Q: The target is a DUF2384 domain-containing protein from Gemmatimonadota, possibly just one domain of it: MIGQIAKPRKQAMGGIETAEALGGAAVLGKEVESEIDFVHLVQQGLPASAIDRLVDLGDLSPAELDEIIPRRTVSHARGRSRLSSELSDRVARAAGTIAFAHEVFGERVKANRWLRRSNRVLDDATPLSLLRSGSGAQLVETILTRIAYGVYS

The starting design is a 63-residue minibinder: SLSEIMDDLFEIKVDLVTLSLMMSLAGDTSERAIKTREKAKEAAKLLRELKKINPNYKPGGKQ

Predicted structure:
Amino acid sequence: MIGQIAKPRKQAMGGIETAEALGGAAVLGKEVESEIDFVHLVQQGLPASAIDRLVDLGDLSPAELDEIIPRRTVSHARGRSRLSSELSDRVARAAGTIAFAHEVFGERVKANRWLRRSNRVLDDATPLSLLRSGSGAQLVETILTRIAYGVYS
Amino acid sequence: SLSEIMDDLFEIKVDLVTLSLMMSLAGDTSERAIKTREKAKEAAKLLRELKKINPNYKPGGKQ
């Protein structure tokens, strides 16, 4: 509330913020009021439409989505009403990281462009492609946290 | 304007921080990697100092 004015900004998205990035209760079918609520929702399985929210969040092409979630996995998932727990975790992780980039850059366009910037040191991998794994997503979050450091107060 | 200078500096910081961390993960301990990390720190420090003068600055802001 009042402490908002000078508060440092720096943290990766929690479950509540990730749930909002995925469309909130309207998409997820329930209100996420705590971190444990989100953990349970992911364990139970996100609605299959959560993949569409991830696509929209990053403006992902089919090829770019394939870099995060293999094409066969996506095809199988679209035939069901709910995602497996494992796929739900991957979708939540990727969505949370993309949403965090949006906050760090202060706008969607620059953030989504940065996510596609290739780096020769990593054999031309992009931050977006790193979201395929938990360790890759953690690396992207670390970079974003360091970019944000000392800029938001 | 100061905000435009700070936007340019933020973009430089983005590039240097990203590259420095990627080099570290690749196990690069060269003088180039050391210099990249030092320049990232310099850009971050300069931006923090400018933030003291222009405390309302935010990346991506229109004001």

Where do they meet?

A: The binder's first helix lies across a largely hydrophobic target surface that includes F105, W114, V121, L139, I143 and I147, bordered by K110, R117 and R146. Its second helix and tail meet the target's G150, V151 and Y152. Residues numbered above 100 are the target's, and the others are the binder's. All structures and binding effects here come from computation, not measurement.

Q: Each variant is compared with its parent, the best design so far. What does F10M do?

A: F10, in the first helix, rests against F105, I147 and V151. With methionine there, computed binding goes down. M10 keeps only F105, the binder shifts, and the E11 salt bridge to K110 is lost. A flexible chain probably cannot fill the space as the broad ring does.

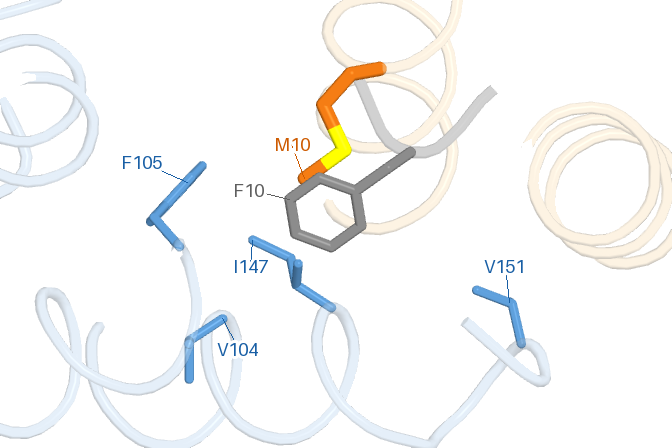
F10M near V104, F105, I147 and V151, with the old side chain gray, the new one orange and target residues blue. Dashes in these pictures mark polar contacts in a single prediction; some don't hold up in repeat predictions, and the text doesn't count them.

Q: What about L21Y+Y57F?

A: L21, in the first helix, contacts T142 and I143, while the tail's Y57 only grazes V151. Computed binding drops sharply, and the binder has no reliable placement. Tyrosine may be too bulky at 21, but the two mutations cannot be separated.

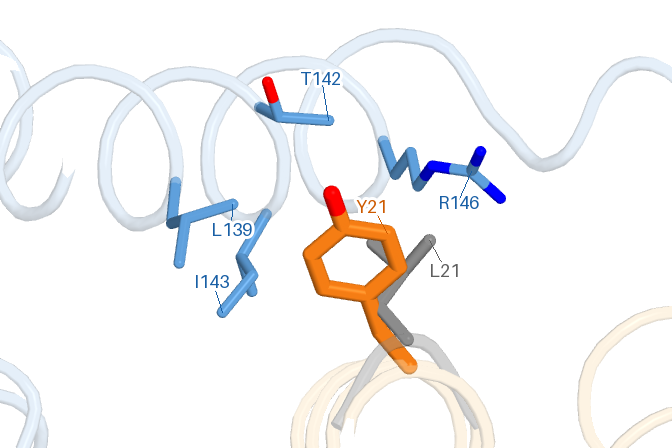
L21Y with target residues L139, T142, I143 and R146.

Q: And G61I?

A: G61 is in the tail and makes no lasting target contact. Computed binding goes down. Isoleucine finds no partner either, and the binder shifts, parting V14 from F105 and V17 from I147. The tail may need glycine's flexibility, though the contacts don't establish that.

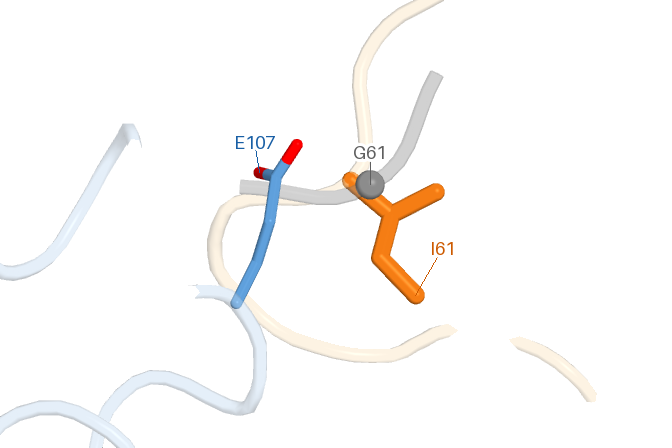
G61I near E107, with the old binder overlaid on the new pose.

Q: How does V14A fare?

A: V14, in the first helix, sits against F105 and I147. Computed binding stays about level. Alanine reaches both residues, and although K13 loses its hydrogen bond to Y149, D7 gains a salt bridge with K110. A smaller nonpolar group seems sufficient here, but the parent keeps valine.

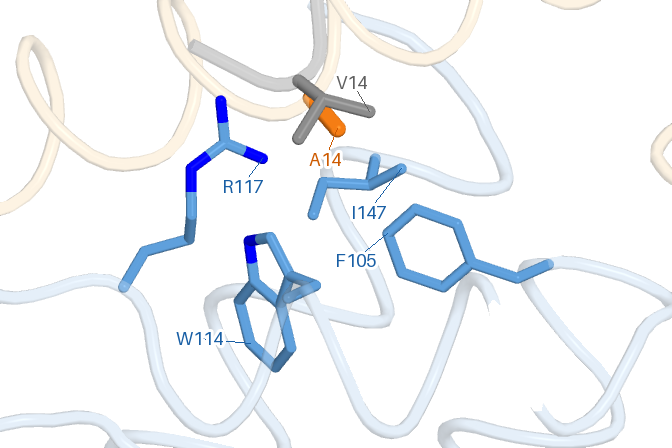
V14A with F105, W114, R117 and I147.

Q: What happens with L21E+P59N?

A: L21 touches T142 and I143, and the tail's P59 lies against V151 and Y152. The pair lowers computed binding. E21 contacts I143 and forms a salt bridge with R146, but N59 merely brushes V104 and F105, and K51 loses its hydrogen bond to V151. The new charge pair may not repay a looser hold on the target's end, though either mutation could be responsible.

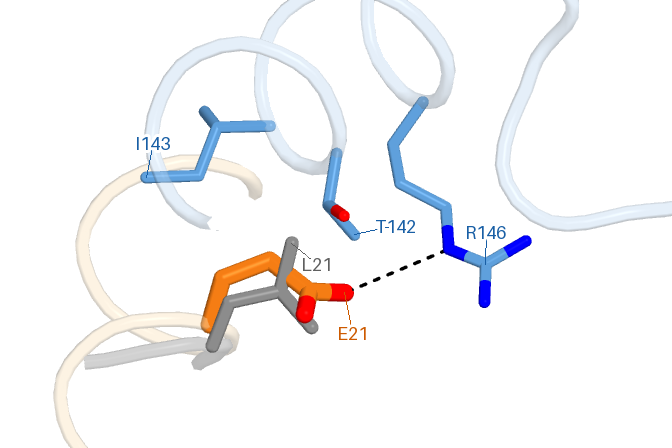
L21E with T142, I143 and R146.

Q: And R48G?

A: R48, in the second helix, leans on G150. Computed binding falls steeply. Glycine makes no stable contact, the binder moves, and hydrogen bonds from K13 to Y149 and T18 to W114 disappear. Besides removing the side chain, glycine probably weakens the helix.

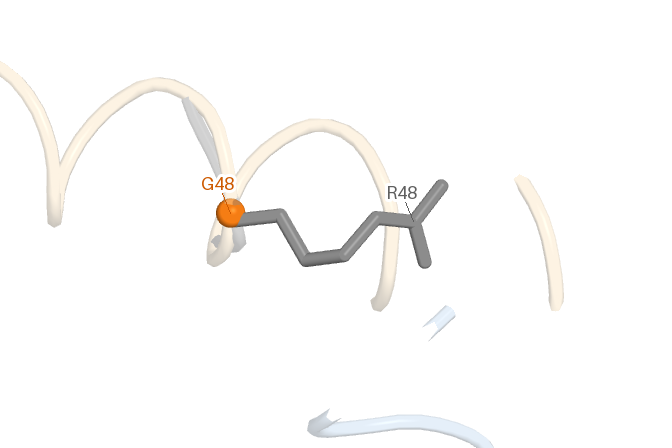
R48G, with the old binder overlaid on the new pose and no target residue near enough to draw.

Q: What does S24K+G60N do?

A: S24, in the first helix, has no regular target partner, and the tail's G60 only skims F105 and E107. Computed binding goes up substantially. N60 hydrogen-bonds to K110 and the F105 backbone and rests against E107 and K110, while K24 stays clear of the target. An amide can both donate and accept hydrogen bonds, so N60 plausibly anchors the tail, although neither mutation is tested alone. This variant becomes the parent.

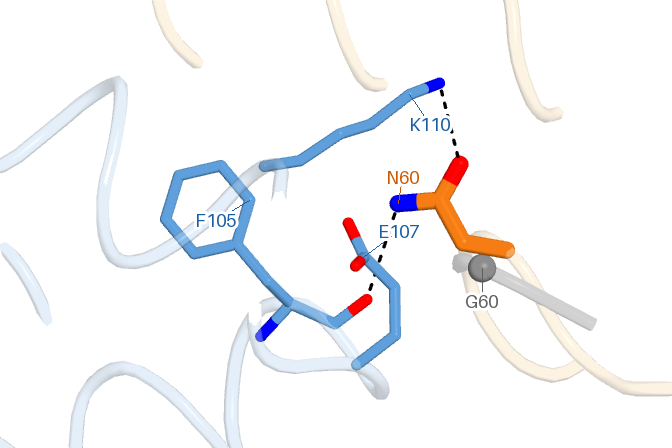
G60N with F105, E107 and K110.

Q: On that parent, what about F10M+L46E?

A: F10 now contacts V104, F105 and I147, and L46, in the second helix, has no consistent target contact. Computed binding goes far down, with no dependable docking. Losing the ring probably hurts, and glutamate at 46 might also disturb the binder's own fold.

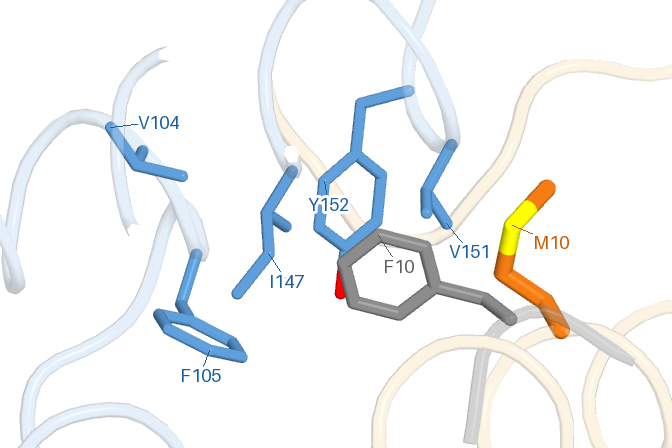
F10M with V104, F105, I147, V151 and Y152.

Q: And F10I+L21W?

A: F10 covers V104, F105 and I147, while L21 in this parent meets I143 and R146. There is a large fall in computed binding, and the binder's position is uncertain. Both new residues are hydrophobic, so shape may be the problem: isoleucine is shorter than phenylalanine, and tryptophan much larger than leucine. Their separate effects are unknown.

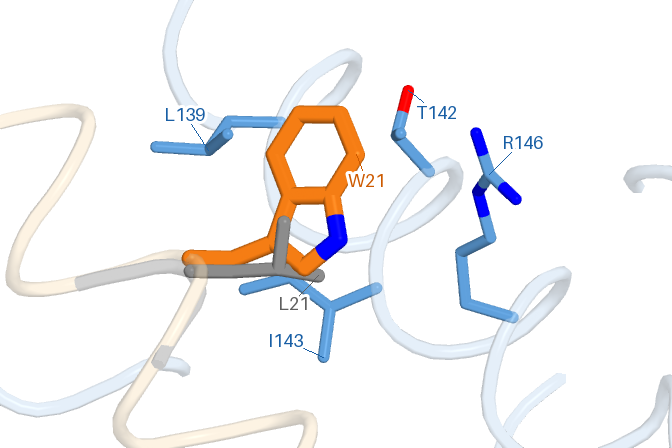
L21W with L139, T142, I143 and R146.

Q: How about D15S+L25R?

A: Both are in the first helix, where D15 forms a salt bridge with R117 and L25 touches L139. Computed binding goes down heavily, and no trustworthy complex emerges. Serine gives up the charge pairing, and arginine brings a charge to a nonpolar patch. Either could account for it.

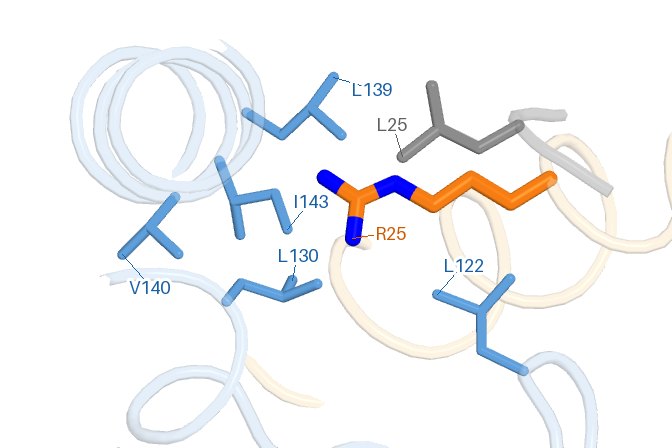
L25R near L122, L130, L139, V140 and I143, with the variant overlaid on the earlier design's pose.

Q: What does F10M do alone on this parent?

A: It replaces the ring lying against V104, F105 and I147. Computed binding plunges, and the binder cannot be placed with confidence. So F10M is enough for a large loss without L46E, which supports the idea that this patch needs the ring's shape.

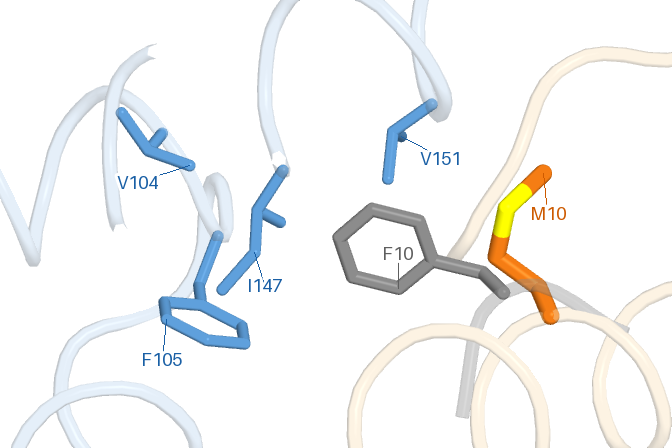
F10M with V104, F105, I147 and V151.

Q: And A44L+P59M?

A: A44, in the second helix, has no steady partner on the target, and P59 touches V151 and Y152. Together the mutations send computed binding far down. L44 hardly reaches G150, M59 loses proline's contacts, and the shifted binder gives up the E11 salt bridge. Proline's rigidity may position the tail, but both replacements of it come with a second mutation.

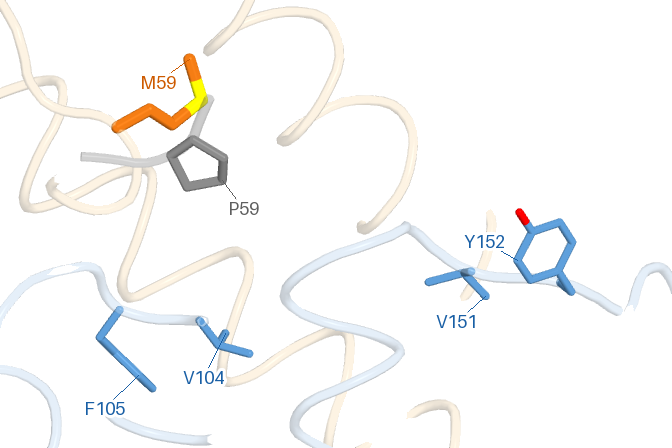
P59M with V104, F105, V151 and Y152.

Q: What about K13Y?

A: K13, in the first helix, lies along I147 and hydrogen-bonds to the backbones of I147 and Y149. Computed binding declines sharply. Tyrosine bonds to the R146 and I147 backbones and touches I147, G150 and V151, but L47 and R48 lose their contacts. The ring may wedge the second helix away, whereas a slim, positive lysine suits the exposed carbonyls at the end of the target's helix.

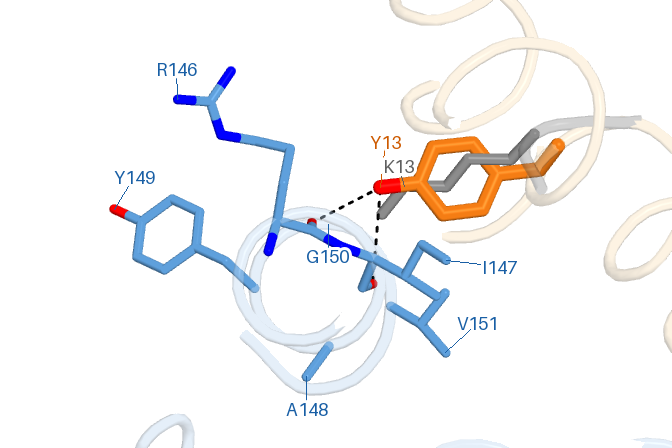
K13Y with the target stretch from R146 to V151.

Q: And V14D+L47E?

A: V14 contacts F105 and I147, and L47, in the second helix, contacts V151. Computed binding goes down a long way, leaving no credible docked structure. Each mutation puts a carboxylate against a hydrophobic surface, where shedding water is likely to be costly, but their shares are unknown.

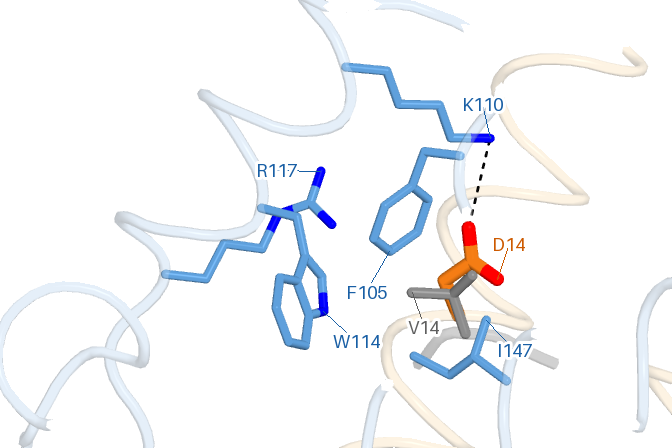
V14D with F105, K110, W114, R117 and I147.

Q: What does T18I do?

A: T18, in the first helix, nestles against W114 and hydrogen-bonds to it. The result is a large drop in computed binding. Isoleucine contacts V121, L122 and I143 instead, and the binder shifts, separating E11 from K110 and V14 from F105. Threonine's small size and hydroxyl probably hold the helix in register, and added hydrophobic contact doesn't compensate.

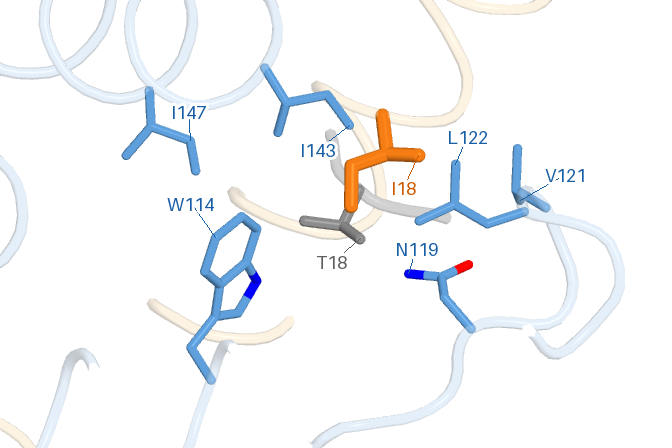
T18I with W114, N119, V121, L122, I143 and I147.

Q: And V14N+T18I?

A: V14 touches F105 and I147, and T18 bonds to W114. Computed binding ends up far below the parent's. N14 retains only I147, I18 again turns to V121, L122 and I143, and the displaced binder loses the contact between F10 and I147. T18I alone causes a large loss, so asparagine's effect is unclear.

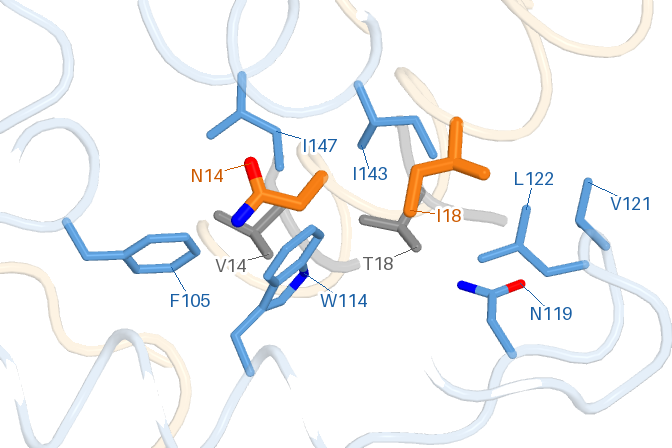
V14N+T18I with F105, W114, V121, L122, I143 and I147.

Q: How does L25M fare?

A: L25 rests on L139. Computed binding goes up, and this variant becomes the parent. M25 touches the same residue, so the contacts don't explain the gain. Its longer, more flexible nonpolar chain may simply fit better.

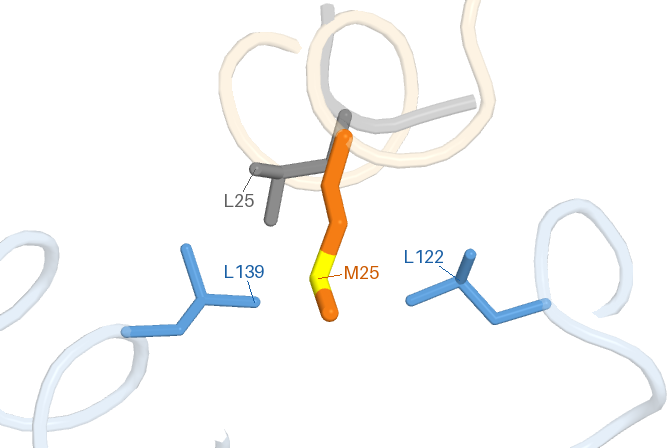
L25M with L122 and L139.

Q: What about M23E on that parent?

A: M23, in the first helix, lies against V121. Computed binding falls markedly, and the binder's placement becomes unreliable. Glutamate is similar in length but charged, so it probably makes a poor cover for the nonpolar valine.

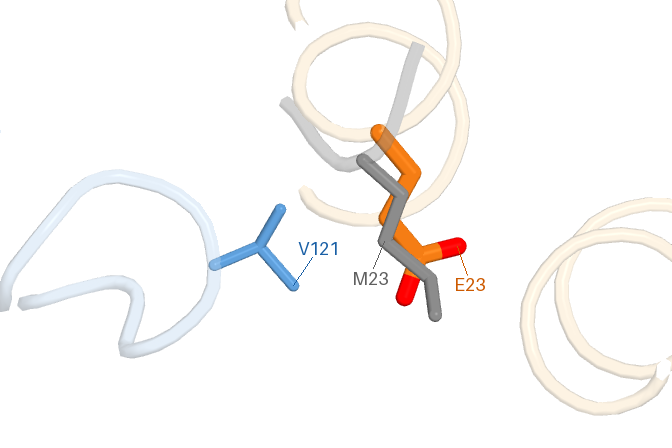
M23E with V121.

Q: And T18I+G61I?

A: T18 holds its hydrogen bond to W114, and G61 has no persistent target contact. Computed binding goes down greatly, with no convincing arrangement of the two proteins. Each mutation lowers it separately on an earlier parent, so both may contribute.

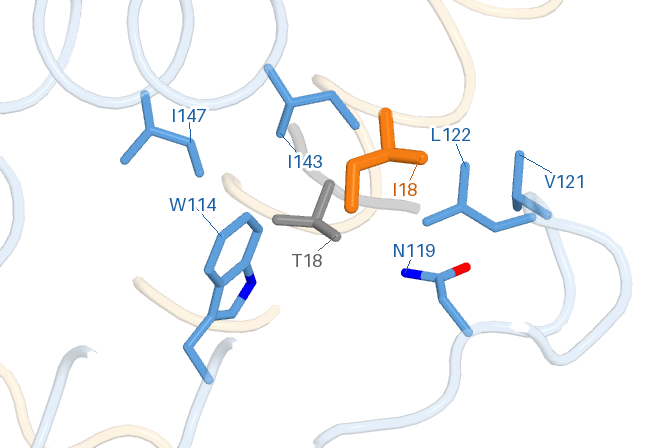
T18I with W114, N119, V121, L122, I143 and I147.

Q: Which design is best overall?

A: The one carrying S24K+L25M+G60N: SLSEIMDDLFEIKVDLVTLSLMMKMAGDTSERAIKTREKAKEAAKLLRELKKINPNYKPNGKQ

Its computed binding is far above the starting design's, and its interface is predicted with confidence.

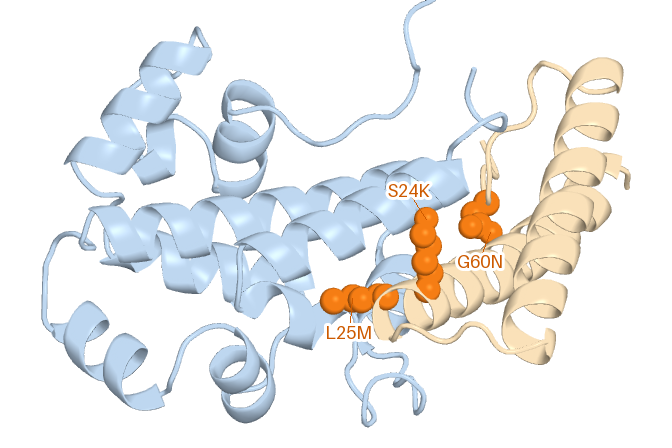
The final complex, with the target pale blue, the binder pale orange and side chains that differ from the start as orange spheres.

Q: So what does this target want from a binder?

A: The predictions favor a helix with a well-fitted nonpolar face: phenylalanine at 10 against V104, F105 and I147, valine or alanine at 14, and methionine at 23 on V121 and at 25 on L139. V17, L21 and M22 complete that face, though none is tested alone.

Around it they favor specific polar partners: lysine at 13 for the I147 and Y149 backbones, and threonine at 18 for W114. The best design also keeps E11 and D15 paired with K110 and R117. L47, R48, K51 and P59 hold the target's end, from G150 to Y152. In the tail, asparagine at 60, which arrives together with K24, bonds to F105 and K110, and glycine is preferred to isoleucine at 61.

The predictions argue against charges on the nonpolar patches, glycine at 48, losing the ring at 10, and extra bulk at 13, 18 and possibly 21. New contacts tend not to raise computed binding when they displace those already holding the binder in place.